Biochemist: The site on this AlpA family phage regulatory protein from unclassified Luteibacter is mostly loop, mixing charged, polar and greasy side chains. How does a minibinder satisfy them all at once?

The target sequence, possibly a single domain: MAAANDDSMWNADAVAAFLGGVSRRHFLERIACKPGFPTPYQLSRKVKLWYPSEVKDWVKRNRINQAA

The starting binder, 87 residues long: SLKARLGAEITRLFPEIFDTLRKLIEVSSDKAEAEQFFRNTEGYHRMVMAQRATISHQENQISILKELRDDLREHLAEARAALAASQ

In silico complex, binder last:
Amino acid sequence: MAAANDDSMWNADAVAAFLGGVSRRHFLERIACKPGFPTPYQLSRKVKLWYPSEVKDWVKRNRINQAA
Amino acid sequence: SLKARLGAEITRLFPEIFDTLRKLIEVSSDKAEAEQFFRNTEGYHRMVMAQRATISHQENQISILKELRDDLREHLAEARAALAASQ
Repeated sequence: MAAANDDSMWNADAVAAFLGGVSRRHFLERIACKPGFPTPYQLSRKVKLWYPSEVKDWVKRNRINQAA
Repeated sequence: SLKARLGAEITRLFPEIFDTLRKLIEVSSDKAEAEQFFRNTEGYHRMVMAQRATISHQENQISILKELRDDLREHLAEARAALAASQ
């Protein structure tokens, strides 16, 4: 059973903050495009949302190394 | 901001309270009663931390709604401009 807490999705700012406080731009340009990163739900033309559980699972699988 | 200052103060006060209660248990003549106060205080701490998590969740929802509102406003402005240009 996939135990997902999907009551509250995250926008790009929230995901960036979770990933260690990287900027929204850095997240979208450098991390969100990586193979295997969760596909966002496109709420509108510019608003993308992610499930926190999927982002957390991605972090566990990929162990984000030092950004730089 | 007031929210950030309040959040930091609440976090600071609870560790100080727990430390003080631990020390009081060590000098208390009724350790069982003192330990019950400590457990009750831990319960209140968990409730406060849950409330902070709720506030953070609500702030995220507000951020998403503001982002959507701005996008829809921009979209509407673009559509109105395109309609006017086609007249």

Structural biologist: All structures and binding effects here are computed, and none has been checked by experiment. Each trial is compared with the reference, the best design up to that point.

Biochemist: The first trial swaps L to E at position 68 and D to R at position 71, in binder helix 3. L68 packs against target L43, while D71 hydrogen-bonds to target S44 and the backbone of R45 and K46.

Structural biologist: The variant is expected to be a weaker binder, with no reliable placement on the target. Arginine probably cannot replace aspartate's hydrogen bonds, and glutamate puts charge against a leucine.

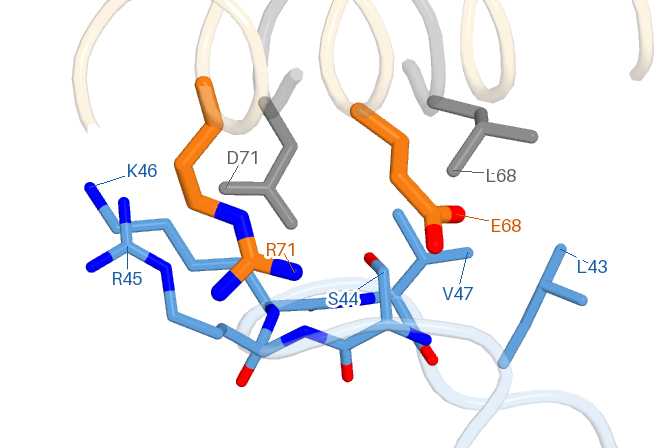
Swaps at 68 and 71 overlaid on the earlier pose near target L43 to V47, with old side chains gray, new ones orange and target residues blue. These views use one predicted model apiece and draw its polar contacts as dashes; the text follows the consensus of the predictions, so the two can differ.

Biochemist: What about L to F at position 68 with E to A at position 74? E74 forms a salt bridge with target K46.

Structural biologist: That is predicted to impair binding, and the docking is uncertain. The ring may crowd target L43, or the missing bridge may matter.

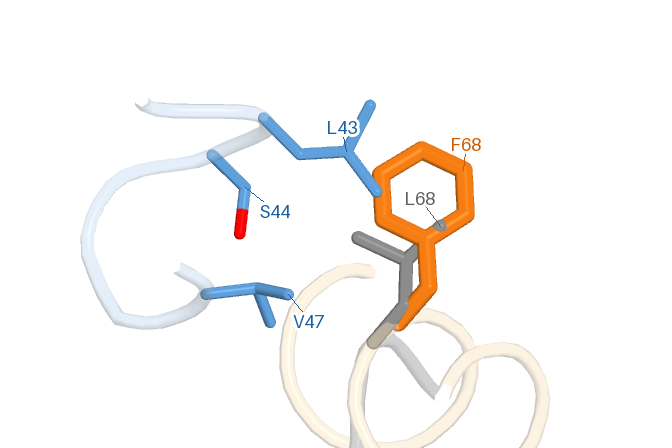
L to F at position 68, near target L43, S44 and V47.

Biochemist: And L to A at position 68, with E to L at position 78, which pairs with target R45?

Structural biologist: The pair is predicted to be deleterious, leaving no dependable complex. Alanine presumably covers target L43 poorly, and leucine cannot form a salt bridge.

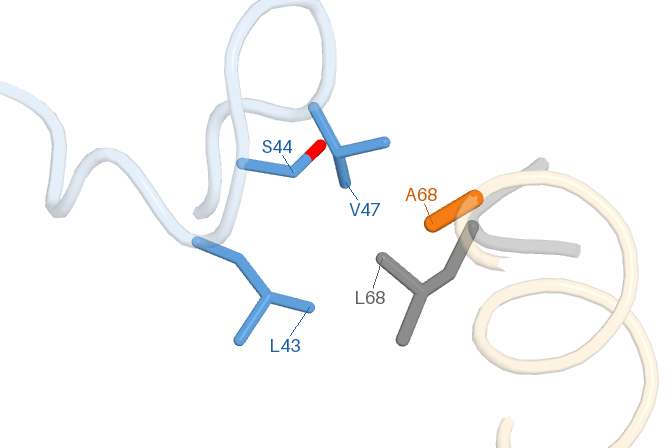
L to A at position 68, overlaid near target L43, S44 and V47.

Biochemist: Next come E to K at position 67 and E to L at position 74, the partner of target K46. E67 hydrogen-bonds to target N11, pairs with R24 and touches V47, but lies near the like-charged D13.

Structural biologist: A weaker binder is expected, with no clear binding mode. Any relief near target D13 seems outweighed by giving up two acids that face basic residues.

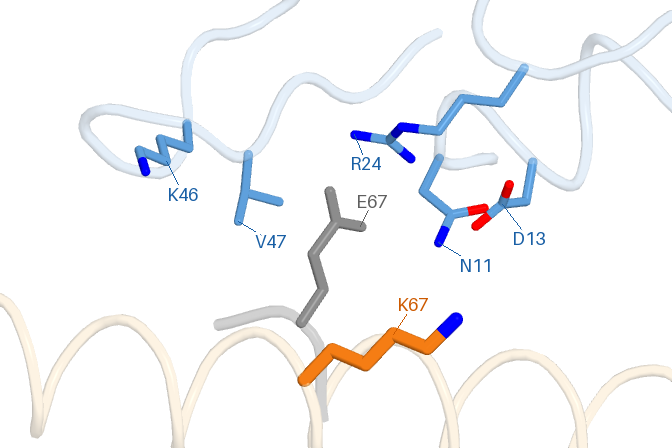
E to K at position 67, overlaid near target N11, D13 and R24.

Biochemist: Take D to T at position 71 with E to L at position 74. Both original acids engage the target loop around K46.

Structural biologist: Binding is predicted to be impaired, and no trustworthy arrangement emerges. Threonine's hydroxyl may be a poor substitute for a carboxylate, though the leucine could also be responsible.

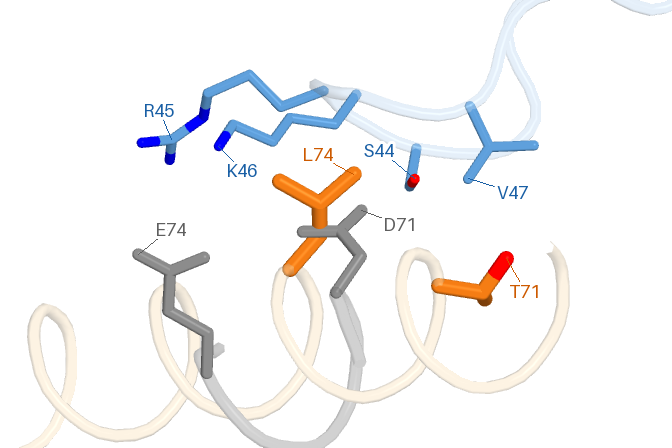
Swaps at 71 and 74, near target S44 to V47.

Biochemist: What of H to Y at position 45, in helix 2, and D to A at position 70, in helix 3? Neither binder residue has a steady target contact.

Structural biologist: This is expected to be a much stronger binder, and it becomes the reference. The new residues make no steady contact either. Elsewhere, binder E33 gains a salt bridge to target R45, F37 meets target Q42, and N60 hydrogen-bonds to target S8. Binder H57 and S63 lose their hydrogen bonds to target S8 and N11. The effect looks indirect, perhaps through helix packing, and neither swap can be credited alone.

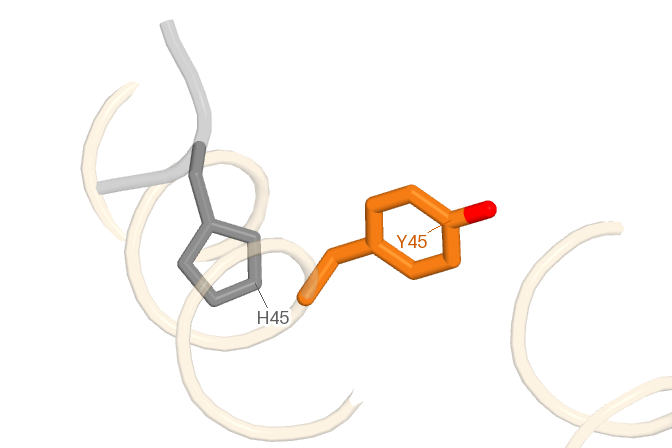
H to Y at position 45, with the old binder overlaid on the new pose and no target residue close enough to draw.

Biochemist: Now F to M at position 37 and I to Y at position 64. F37 lies against target Q42 through R45, and I64 against target N11 and L49.

Structural biologist: They are predicted to impair binding severely, with no credible pose. Tyrosine may be too bulky there, although both swaps remain suspects.

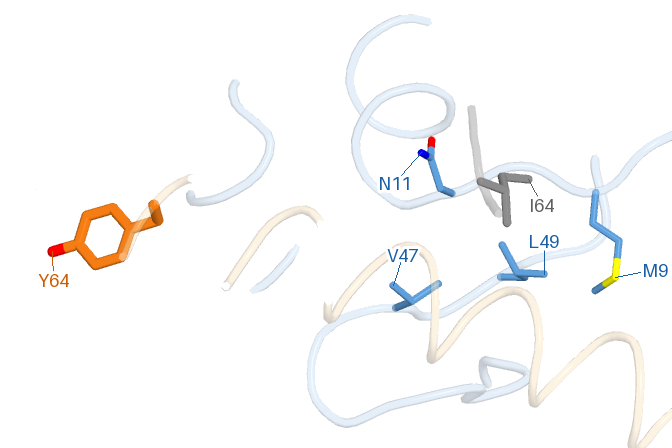
I to Y at position 64, overlaid near target M9, N11, V47 and L49.

Biochemist: Suppose F to M at position 37 comes instead with H to Q at position 57, where histidine rests on target S8.

Structural biologist: That combination is predicted to improve binding, so both swaps join the reference. M37 touches only target S44, and Q57 stays on S8. Binder N40 gains a backbone hydrogen bond to target Y41, while N60 loses its bond to S8 and D71 its packing on S44. Flexible methionine may let helix 2 settle, but glutamine could contribute too. The previous loss now points toward the tyrosine at 64.

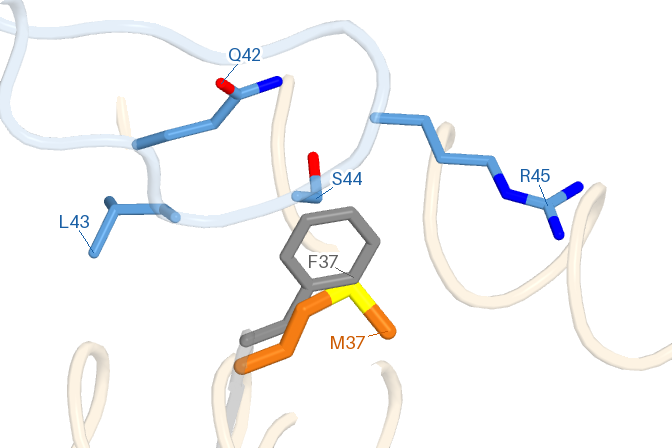
F to M at position 37, near target Q42 to R45.

Biochemist: How about M to L at position 37 and E to M at position 67? M37 touches target S44, and E67 engages target N11, R24 and V47.

Structural biologist: A far weaker binder is expected, and its position is unresolved. Losing the acid's salt bridge and hydrogen bond is a plausible cause, though branched leucine may also fit badly.

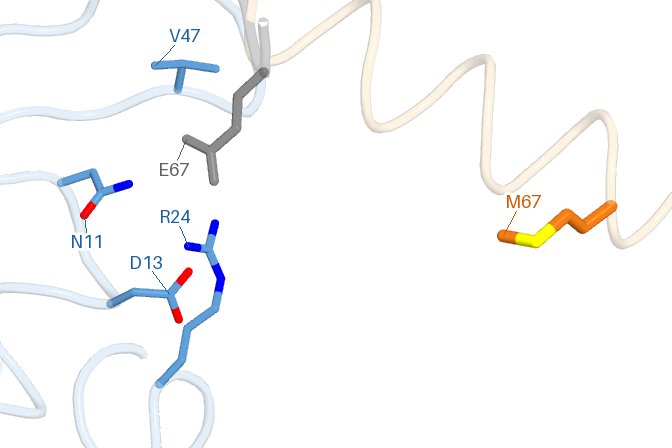
E to M at position 67, overlaid near target N11, R24 and V47.

Biochemist: Consider Q to Y at position 57, which touches target S8, and E to R at position 74, which pairs with target K46.

Structural biologist: These are predicted to be strongly deleterious, without a settled complex. Arginine probably turns attraction into repulsion, and the tyrosine's share is unclear.

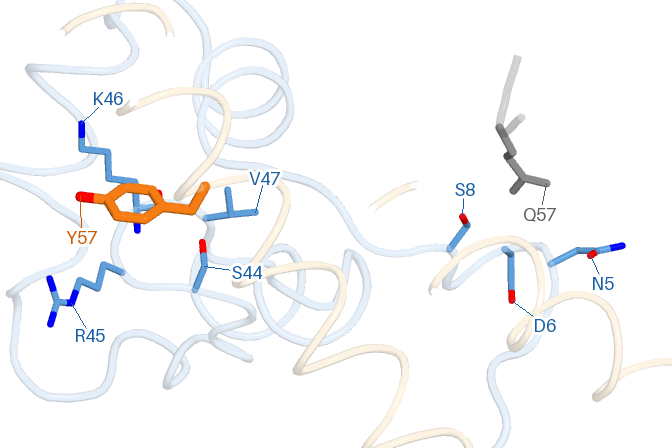
Q to Y at position 57, overlaid with target residues including N5, D6 and S8.

Biochemist: Then E to K at position 33 and E to R at position 78? Both glutamates form salt bridges with target R45.

Structural biologist: Predicted binding is greatly impaired, with no convincing docking. Two positive side chains likely repel the arginine that the acids attract.

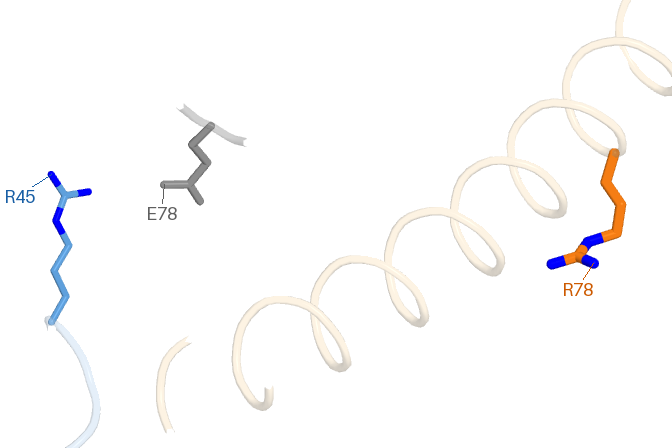
E to R at position 78, overlaid near target R45.

Biochemist: Another trial has Y to M at position 44 and R to K at position 52. Binder Y44 makes a backbone hydrogen bond to target Y41 and packs against L43 and L49. R52, in a loop, has no steady partner.

Structural biologist: The result is expected to be a much weaker binder, with an uncertain pose. The swap at 52 is conservative, so I suspect the loss of the ring against those leucines.

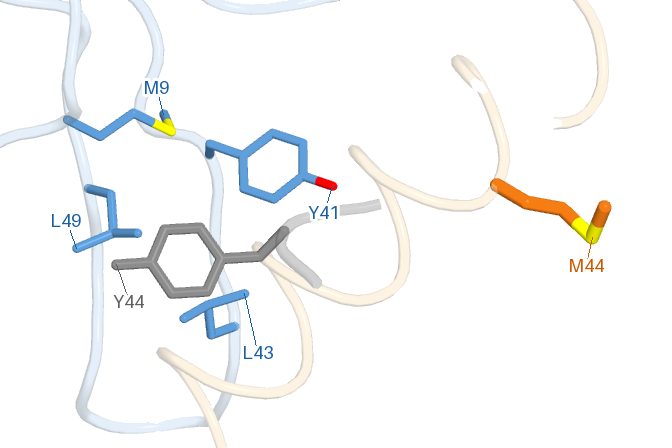
Y to M at position 44, overlaid near target Y41, L43 and L49.

Biochemist: What follows from M to R at position 37, against target S44, and I to E at position 64, against target N11 and L49?

Structural biologist: The prediction is sharply deleterious, and no reliable complex forms. Burying glutamate beside target L49 is probably costly, and the arginine may repel target R45.

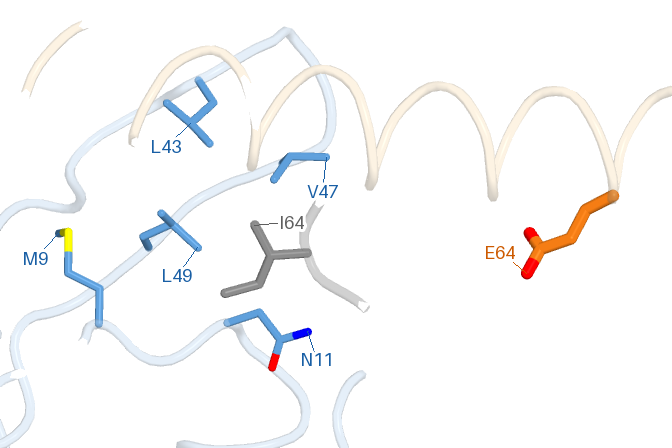
I to E at position 64, overlaid near target N11, V47 and L49.

Biochemist: And M to L at position 47 with Q to K at position 57? Binder M47, in helix 2, touches target A3 and Y41, and Q57 touches target S8.

Structural biologist: That is predicted to impair binding markedly, leaving the placement in doubt. Leucine may lack methionine's flexible reach, or lysine may suit the spot poorly.

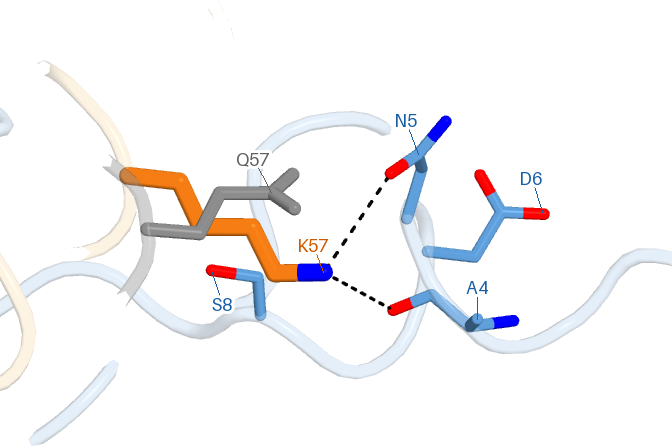
Q to K at position 57, near target A4, N5, D6 and S8.

Biochemist: Next are N to D at position 40 and L to I at position 72. N40 packs on target Y41 and hydrogen-bonds to the backbone there and at Q42. L72 just grazes target S44.

Structural biologist: Expect a far weaker binder. Neither new residue holds a steady contact, and binder M47 leaves target Y41, although S63 regains its bond to target N11. Aspartate lacks asparagine's side-chain hydrogen-bond donor, which may loosen this edge.

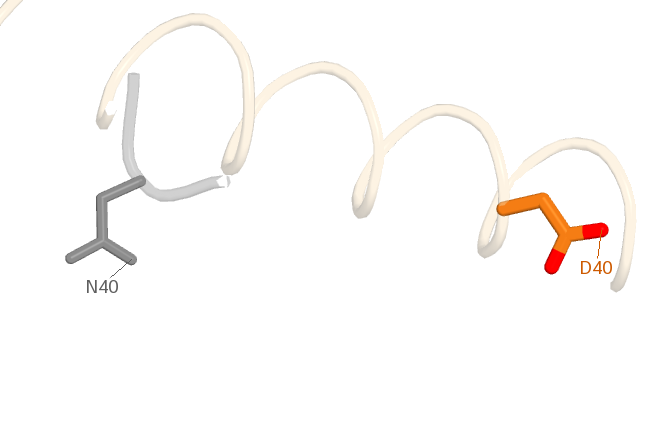
N to D at position 40, with the old binder overlaid on the new pose and no target residue close enough to draw.

Biochemist: What about M to Y at position 47, which touches target A3 and Y41, and I to L at position 64, which touches target N11 and L49?

Structural biologist: Together they are predicted to be highly deleterious, with no well-defined pose. Both remain suited to packing, so shape may matter as much as greasiness here.

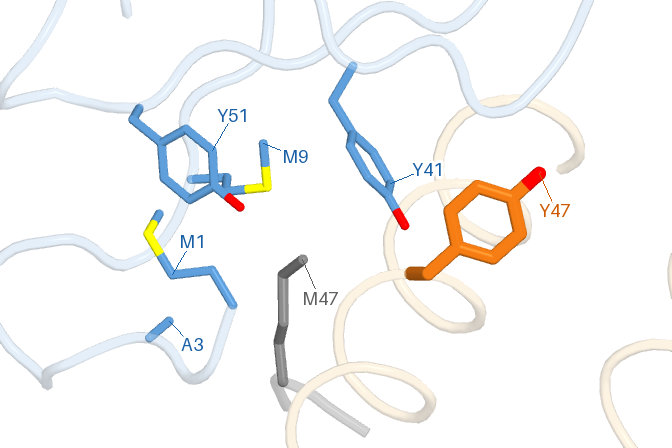
M to Y at position 47, overlaid near target A3, M9 and Y41.

Biochemist: Take R to F at position 52, which has no steady partner, and L to Y at position 72, at the fringe of target S44.

Structural biologist: Binding is predicted to be heavily impaired. F52 finds no partner, while Y72 packs on target S44 and hydrogen-bonds to the L43 backbone. The pose shifts, and binder Y44 picks up target Q42, S44 and R45. But E33 loses target R45, M37 loses S44, and N40 loses its backbone bond to Y41. The new contacts seem to displace better ones.

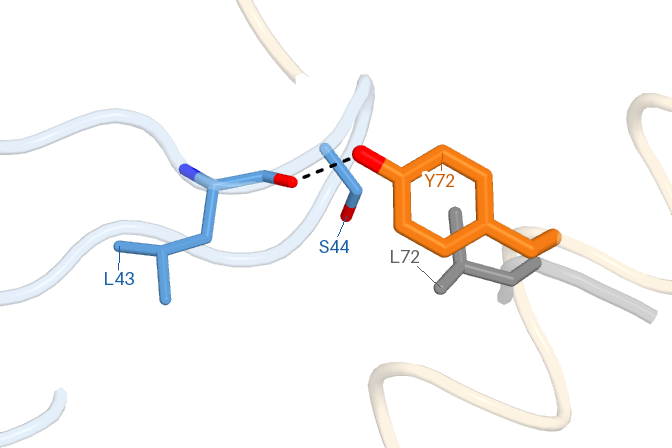
L to Y at position 72, near target L43 and S44.

Biochemist: And R to D at position 52 with K to R at position 66, in helix 3? Neither steadily touches the target.

Structural biologist: This is predicted to be neutral, and the reference stands. The replacements make no steady contacts either, which probably explains why even a charge reversal is tolerated.

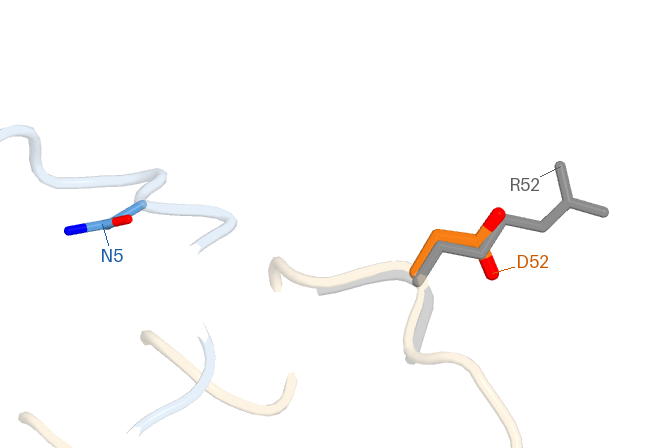
R to D at position 52, near target N5.

Biochemist: What about L to V at position 68 and D to E at position 71? L68 now touches target L43 and V47, and D71 bonds to the target's S44 to K46 loop.

Structural biologist: It is expected to be a much weaker binder, with no dependable docking. Both swaps preserve chemistry but alter length, so reach may be critical at one or both positions.

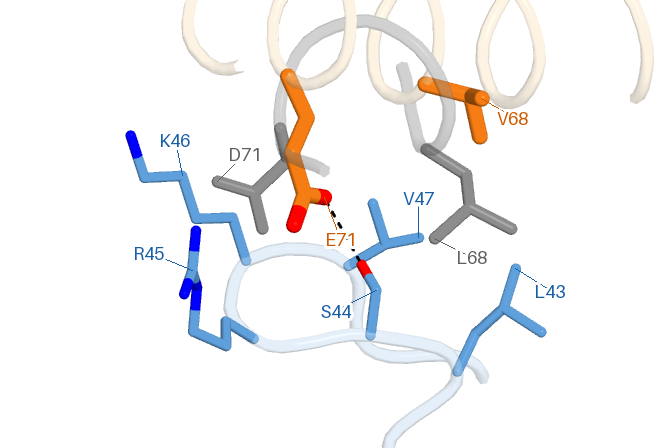
Swaps at 68 and 71, near target L43 to V47.

Biochemist: Which design comes out best overall?

Structural biologist: The one carrying M37, Y45, Q57 and A70. It has a confidently modeled interface and is expected to be a far stronger binder than the start.

Its sequence: SLKARLGAEITRLFPEIFDTLRKLIEVSSDKAEAEQMFRNTEGYYRMVMAQRATISQQENQISILKELRADLREHLAEARAALAASQ

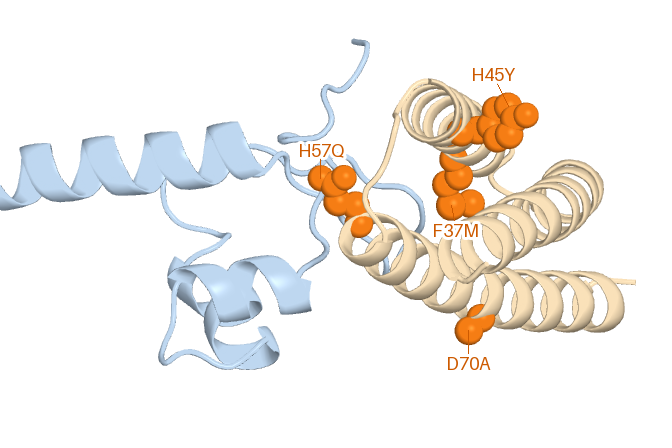
The final complex, with the target pale blue, the binder pale orange and the changed side chains as orange spheres.

Biochemist: So what does this target want from a binder?

Structural biologist: The predictions favor acids facing its basic residues: binder E33 and E78 at target R45, E74 at K46, and E67 at R24 and N11. They also favor a short carboxylate at binder 71 to hydrogen-bond to the target's S44 to K46 loop.

Around target L43, V47 and L49, they favor the particular shapes of binder Y44, I64 and L68. Binder N40 offers an amide to the backbone near target Y41, with M47 packing alongside, while M37 and Q57 rest on target S44 and S8. Binder Y45 and A70 are worth keeping together despite lacking steady contacts.

The models argue against removing or reversing those acids, charging or resizing the hydrophobic contacts, and adding bulk at binder 72. Since every trial pairs two swaps, these preferences for individual positions remain inferences.